# Mutating a minibinder against an Fe2OG dioxygenase domain

The target is an Fe2OG dioxygenase domain-containing protein from Alphaproteobacteria.

Target sequence: MHKKVLTEVDLYTGEISMPKGFEINRDKIKNDILKSFVTEDRINNNPQAYSYKDYQLPYSQPLQWMQDYMRDHWRAEYGFTLVPKNMHGQVLHPEEQSFLRYHIDPVDLRNSPDYTFIYVVDVEPDSCECIIEYDDNRRKNRTWHLPVKNNNFIMFPATQRYMITENTFNKLNTILVINYEYI

Starting binder: HKKLKTPAENERRTKKLKRVYRDVVRKVLKEEGGEDVDDEEVQKVVDELADGVLARMIAFDELMSQ

Here is the predicted structure of the unmutated complex.
């Protein structure tokens, strides 16, 4: 009688540790997300839309350094060669929460991402959590609750739905989402 | 069913959003347009953003109440 693991659904968390003397300039990343919020919602604001917006980010040196660090981390620690398929910022307003979502395209699975990665850019401590939905052998729609802490990341298979809980603080929270592909 | 908010509760949400947005909008407009930012332009953008975000929150509340 033998046990064989057919698959694993793994969750990765941690804090980004840059070399001594360097910290990721999260203020630059935050300000680029907020600039996209102010610019895009002002010009293309549709008050009839009820969904969160995914804000495009321009290139910035801090964003590139964070991505390079994470690419090297995934390769060194797990042997993962991950390539960003897309990325966006999210702005979470007071009294606003995201809804359960994932980034799989159900009509194009071949081009869907393999992992969803969240980098916490600027969030008021304890003002929200990340909820990740998963199934096990007995039950569906189980949840794992994770703290949302600045300069931390959360990565999980792109097949898993996630949400950020209601922002209980009176300032804007910002996160960065990167959808990865294996190669 | 989740209970929808009253007009008075939504007015409170709007005022809160406008307070939150003022400094963010001023900073963004200052970076785009230079050192002197017109307070009237800041307020116009704040009002537009808050109204749009509130409309989105109301739509979300309606979806979740179904």
């Amino acid at each position: 009688m033998h046990k064989k693991v057919l698959t694993e659904v793994d969750l990765y968390t941690g804090e980004i540790s840059m070399p001594k003397g360097f910290e990721i300039n999260r203020d630059k990343i935050k300000n680029d997300i907020l600039k996209s919020f102010v610019t895009e919602d002002r010009i293309n604001n549709n008050p009839q839309a009820y969904s969160y917006k995914d804000y495009q980010l321009p290139y910035s040196q801090p964003l590139q350094w964070m991505q390079d660090y994470m690419r090297d981390h995934w390769r060194a620690e797990y042997g993962f060669t991950l390539v960003p398929k897309n990325m966006h910022g999210q702005v979470l307003h007071p009294e606003e929460q995201s809804f359960l979502r994932y980034h799989i395209d159900p009509v194009d699975l071949r081009n869907s991402p393999d992992y969803t990665f969240i980098y916490v850019v600027d969030v008021e401590p304890d003002s929200c959590e990340c909820i990740i939905e998963y199934d096990d052998n007995r039950r569906k729609n189980r949840t794992w609750h994770l703290p949302v802490k600045n300069n931390n990341f959360i990565m999980f298979p792109a097949t898993q739905r996630y949400m950020i809980t209601e922002n209980t603080f009176n300032k804007l929270n910002t996160i960065l989402v990167i959808n990865y592909e294996y190669i | 069913h989740k209970k929808l908010k009253t007009p008075a509760e939504n007015e409170r949400r709007t005022k809160k959003l406008k307070r939150v947005y003022r400094d963010v909008v001023r900073k963004v407009l200052k970076e785009e347009g230079g050192e002197d930012v017109d307070d009237e332009e800041v307020q116009k953008v704040v009002d537009e953003l808050a109204d749009g975000v509130l409309a989105r929150m109301i739509a979300f509340d309606e979806l979740m109440s179904q």

All structures and outcomes here were computed rather than measured, with each verdict on binding resting on a predicted interface score.

## Variant 1

Binder Met57, which lay against target Glu96, was mutated to Phe. The variant ranked better and became the parent sequence. The ring also reached target His93 and Glu95, so broader coverage of that loop probably helped.

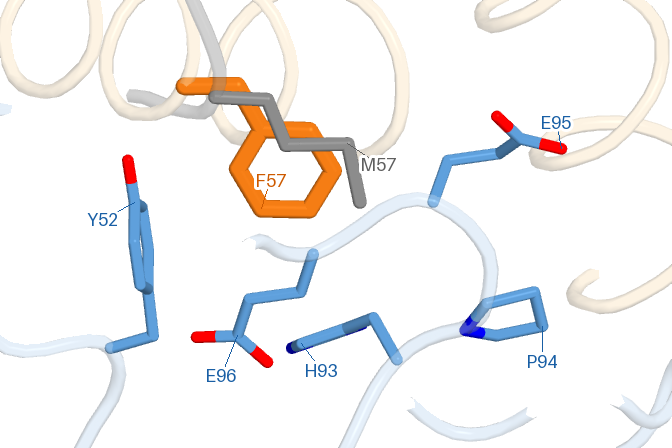
Met57 to Phe beside target His93, Glu95 and Glu96, with the old side chain gray, the new one orange and target residues blue. The close-ups each come from a single predicted structure, whose polar contacts are dashed; the text goes by what most predictions agree on, which may be fewer bonds.

## Variant 2

Leu63 to Tyr changed a binder residue with no consistent target contact in the parent. The ranking was essentially unchanged, and the parent was kept. Tyrosine found no steady partner either.

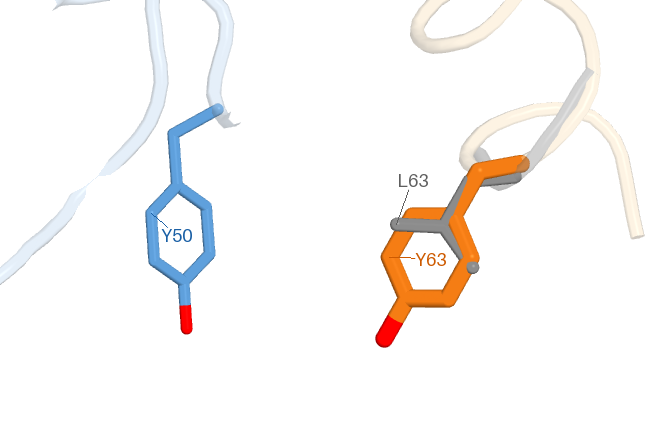
Leu63 to Tyr near target Tyr50.

## Variant 3

The mutations were Val20 to Tyr, Glu48 to Asn, Val53 to Ile and Ala59 to Trp. Val20 had rested on target Asn170, Lys171 and Leu172, and Val53 on target Phe37 and His93. Glu48 grazed target Arg42, while Ala59 had no regular partner.

This variant ranked far worse. Tyr20 hydrogen-bonded to the backbone of target Asn170 and Ile53 kept valine's partners, but the binder shifted, perhaps to accommodate the added bulk.

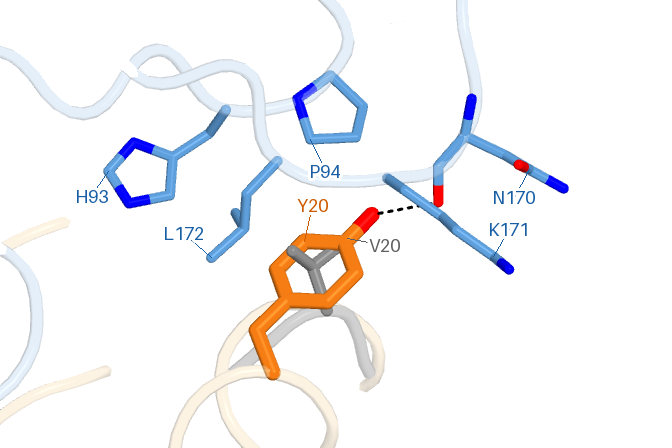
Val20 to Tyr among target Pro94, Asn170, Lys171 and Leu172.

## Variant 4

Lys16 to Phe, Leu17 to Glu, Lys27 to Trp and Glu31 to Asn were combined. Lys16 had formed a salt bridge with target Glu95, and Lys27 a hydrogen bond with target Asn31. The other two made only glancing contacts.

By the score the variant was far inferior, and no reliable binding mode was predicted. Removing positive charge and adding negative charge near target Glu95 may have contributed.

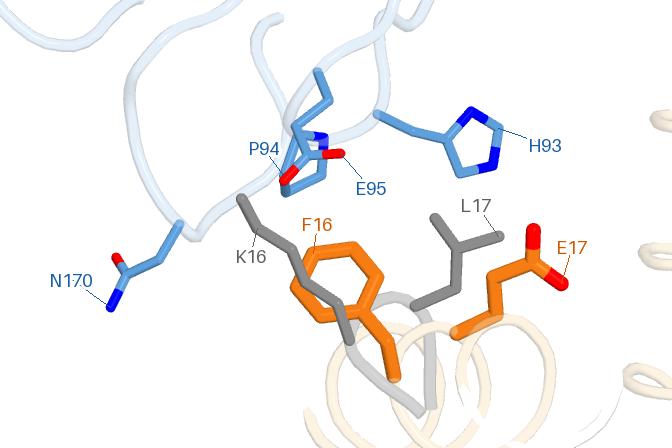
Lys16 to Phe and Leu17 to Glu near target His93, Pro94, Glu95 and Asn170.

## Variant 5

Binder Arg13, which lay against target Glu95 and hydrogen-bonded to its backbone, became Glu. This single mutation ranked far worse. It brought two negative charges close together, and binder Lys16 lost its hydrogen bond to target Asn170. Repulsion is the likely cause.

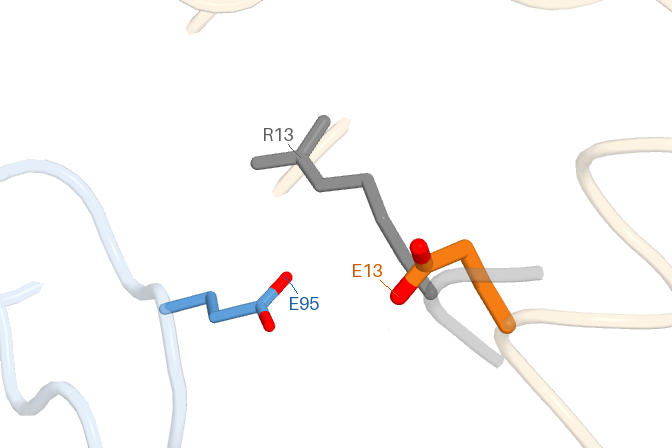
Arg13 to Glu beside target Glu95.

## Variant 6

This variant carried Leu17 to Phe, Glu32 to Asp, Leu49 to Arg and Ala59 to Gln. Leu49 had nestled among target Phe37, Val38, Asp41 and Arg42. Glu32 touched target Lys35, Leu17 brushed His93 and Pro94 of the target, and Ala59 was free.

It ranked far below the parent. Asp32 gained a salt bridge to target Lys35, but Arg49 traded leucine's packing for a hydrogen bond to the target backbone, and the binder moved. A charge probably suited this partly hydrophobic patch poorly.

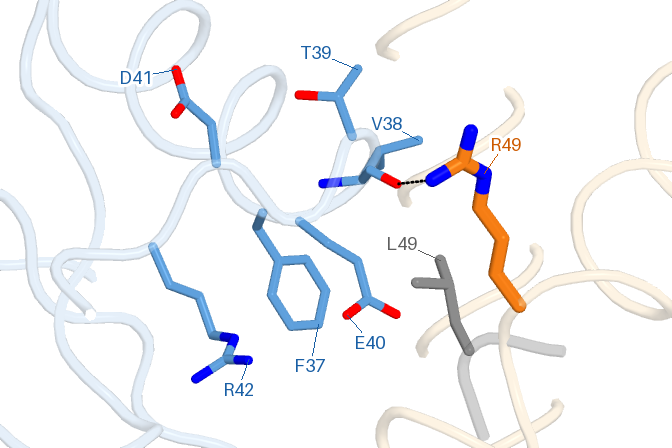
Leu49 to Arg beside target Phe37, Val38, Asp41 and Arg42.

## Variant 7

Leu49 to Phe came with Gly52 to Pro, Arg56 to Lys and Leu63 to Phe. Leu49 occupied the patch around target Val38, and Arg56 formed a salt bridge with target Asp41. Gly52 skimmed target Asn45, and Leu63 had no stable contact.

The result was far inferior by the score. Phe49 retained only target Phe37 and Val38, while Lys56 lost the bridge and sat near the similarly charged target Arg42. Proline, lacking a backbone NH, may also have strained the binder's second helix.

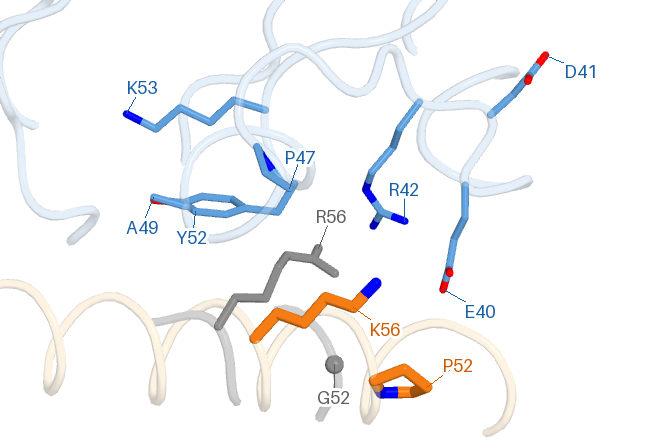
Arg56 to Lys and Gly52 to Pro near target Glu40, Asp41, Arg42 and Ala49.

## Variant 8

The mutations were Leu17 to Met, Val24 to Thr, Lys27 to Asp and Ala55 to His. In that order, the old side chains had brushed target His93 and Pro94, touched target Leu34, hydrogen-bonded to target Asn31 and leaned on target Pro47.

The variant ranked much worse. Only Thr24 stayed in steady contact, and binder Arg13 lost its hold on target Glu95. Several small losses may have added up.

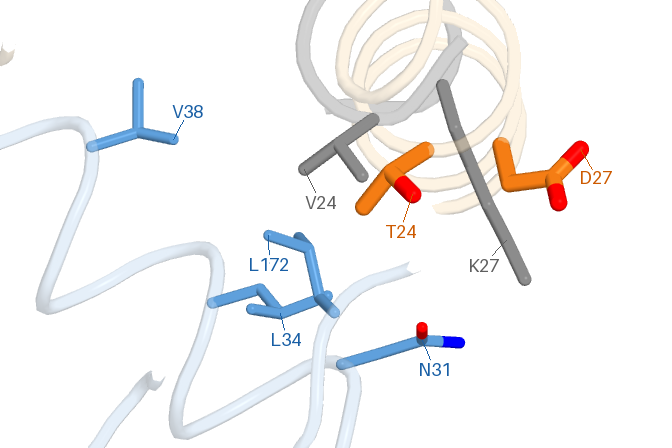
Val24 to Thr and Lys27 to Asp near target Asn31 and Leu34.

## Variant 9

Tyr21 to Phe joined Glu48 to Ile, Leu49 to Phe and Leu63 to Phe. Tyr21 had packed against target Phe37, His93 and Leu172, hydrogen-bonding to the histidine. Leu49 sat by target Val38, while Glu48 and Leu63 made little or no contact.

The score placed this variant far behind, and its placement on the target was uncertain. It shared Phe49 with variant 7, hinting at a poor fit for that ring without proving it.

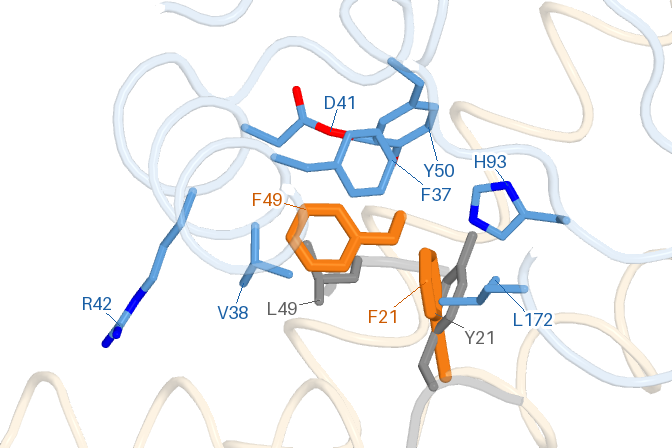
Leu49 to Phe and Tyr21 to Phe near target Phe37, Val38, His93 and Leu172.

## Variant 10

Val20 to Tyr was tested alone, replacing the binder side chain against target Asn170, Lys171 and Leu172. It ranked far worse. Tyrosine kept only Lys171, and binder Arg13 and Lys16 lost hydrogen bonds to the target. The ring was probably too large, which may partly explain variant 3.

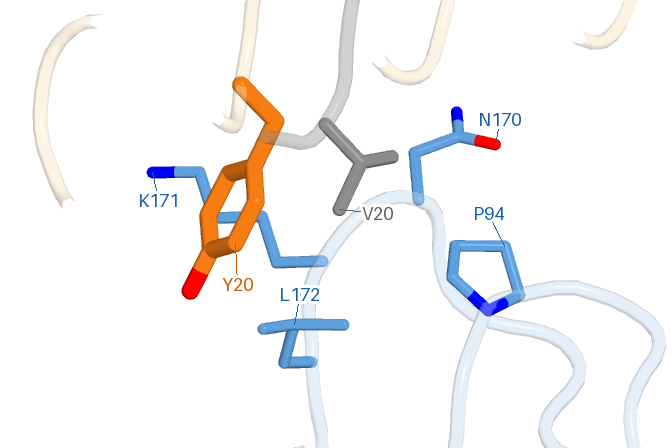
Val20 to Tyr beside target Asn170, Lys171 and Leu172.

## Variant 11

Val28 to Ser, Glu48 to Leu and Ala59 to Arg accompanied a reversion, Phe57 to Met. Val28 had touched target Lys35 and Val38, and Phe57 the target loop around Glu95. Glu48 only grazed target Arg42, and Ala59 lacked a partner.

The variant was superior by the score and became the parent sequence. Leu48 packed against target Arg42 and Arg59 against target Tyr50, while binder Arg13 and Glu32 gained salt bridges to target Glu95 and Arg42, respectively. These gains plausibly outweighed the narrower contacts of Ser28 and Met57, though no single mutation could be credited.

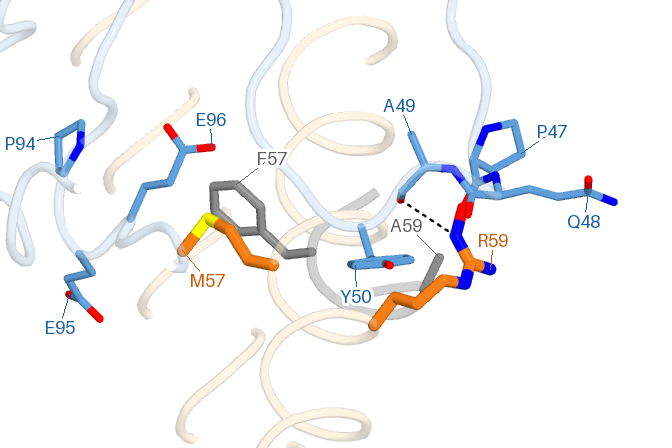
Phe57 to Met and Ala59 to Arg near target Tyr50, Glu95 and Glu96.

## Variant 12

Leu29 to Phe, Leu49 to Ala, Val53 to Gln and Arg56 to Gln were combined. Leu29 brushed target Arg42, and Leu49 and Val53 shared target Phe37. In this parent, Arg56 lay along target Ala49 to Ser51, hydrogen-bonded to target Ser51 and His93, and formed a salt bridge with target Glu96.

The ranking was far worse. Ala49 of the binder lost its packing and Gln56 hardly reached the target. New hydrogen bonds from Gln53 to target His93 and Glu96 apparently could not compensate.

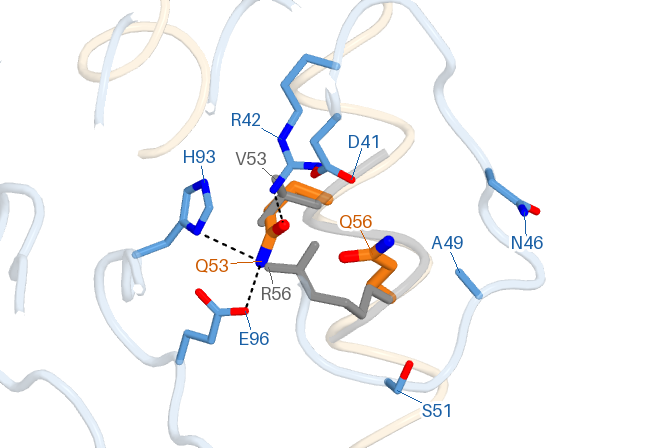
Arg56 to Gln and Val53 to Gln near target Ala49, Ser51, His93 and Glu96.

## Variant 13

Leu49 to Val altered only the binder residue spanning target Phe37, Val38, Asp41 and Arg42. The variant was far inferior by the score. Valine reached just Phe37, suggesting that it was too short to fill the site.

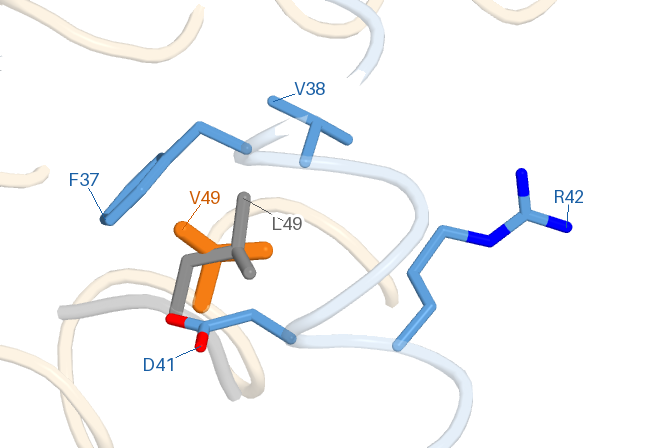
Leu49 to Val beside target Phe37, Val38, Asp41 and Arg42.

## Variant 14

The mutations were Tyr21 to Met, Ser28 to Thr, Leu48 to Met and Leu49 to Ile. Tyr21 had contacted target Phe37, His93 and Leu172. The other three lay along the target helix bearing Val38 and Arg42.

The variant ranked about level with the parent, which was retained. Ile49 preserved all of leucine's contacts, and Thr28 and Met48 kept their partners. Met21 held only target Phe37, so tyrosine's hydrogen bond seemed dispensable in this combination.

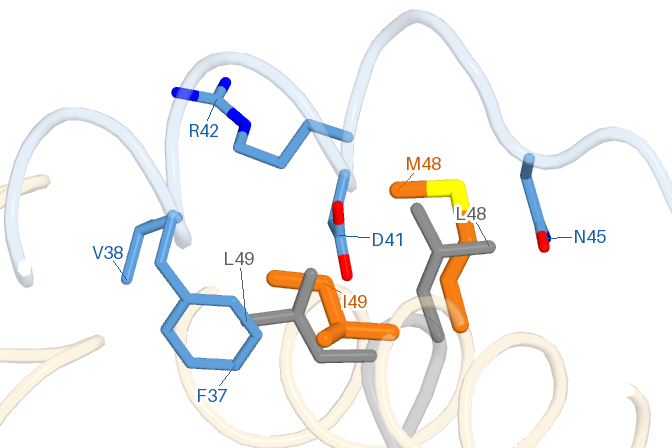
Leu49 to Ile and Leu48 to Met near target Phe37, Val38, Arg42 and Asn45.

## Variant 15

Leu17 to Arg, Leu29 to Val, Glu32 to Asp and Arg56 to Glu were made together. Both leucines had been marginal contacts, whereas Glu32 formed a salt bridge with target Arg42, and Arg56 with target Glu96.

This variant ranked far worse and yielded no trustworthy complex. Reversing the charge facing target Glu96 was a plausible cause, but was not tested alone.

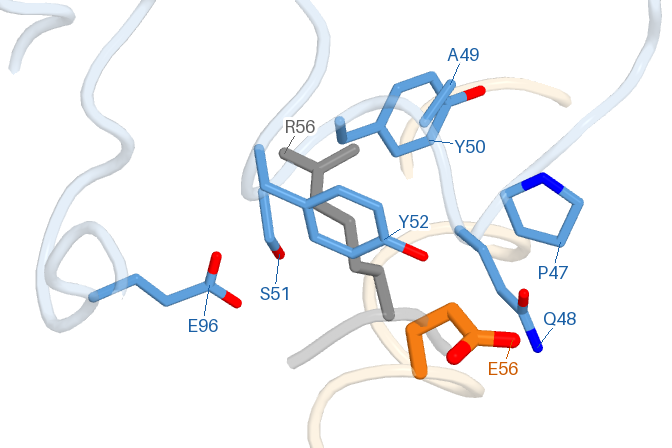
Arg56 to Glu near target Tyr50, Ser51 and Glu96.

## The final design and what the target wants

Variant 11 was the best overall, ranking better than the start with a confidently predicted interface. Its net mutations were Val28 to Ser, Glu48 to Leu and Ala59 to Arg.

Final binder: HKKLKTPAENERRTKKLKRVYRDVVRKSLKEEGGEDVDDEEVQKVVDLLADGVLARMIRFDELMSQ

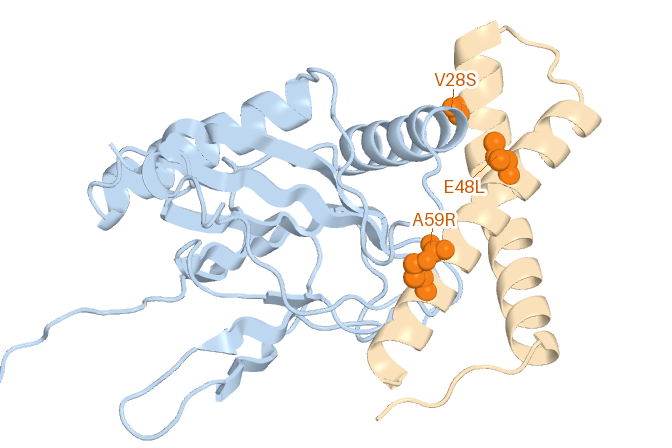
The final complex, with the target pale blue, the binder pale orange and side chains that differ from the start as orange spheres.

The predictions favored a leucine-sized aliphatic residue at binder position 49, against target Phe37 and Val38, and a compact one at position 20, against target Lys171 and Leu172. Binder Tyr21 and Val53 added hydrophobic cover over target Phe37, while either Met or Phe served at position 57.

Around this core, they favored positive binder residues facing the target's acidic loop: Arg13 and Lys16 at Glu95, and Arg56 at Glu96. The best design also set Glu32 and Leu48 against target Arg42, and Arg59 against target Tyr50.

Single mutations argued most clearly against Glu at binder position 13, Tyr at 20 and Val at 49. Combined mutations gave weaker grounds to avoid replacing Arg56 or putting Ala, Arg or Phe at 49.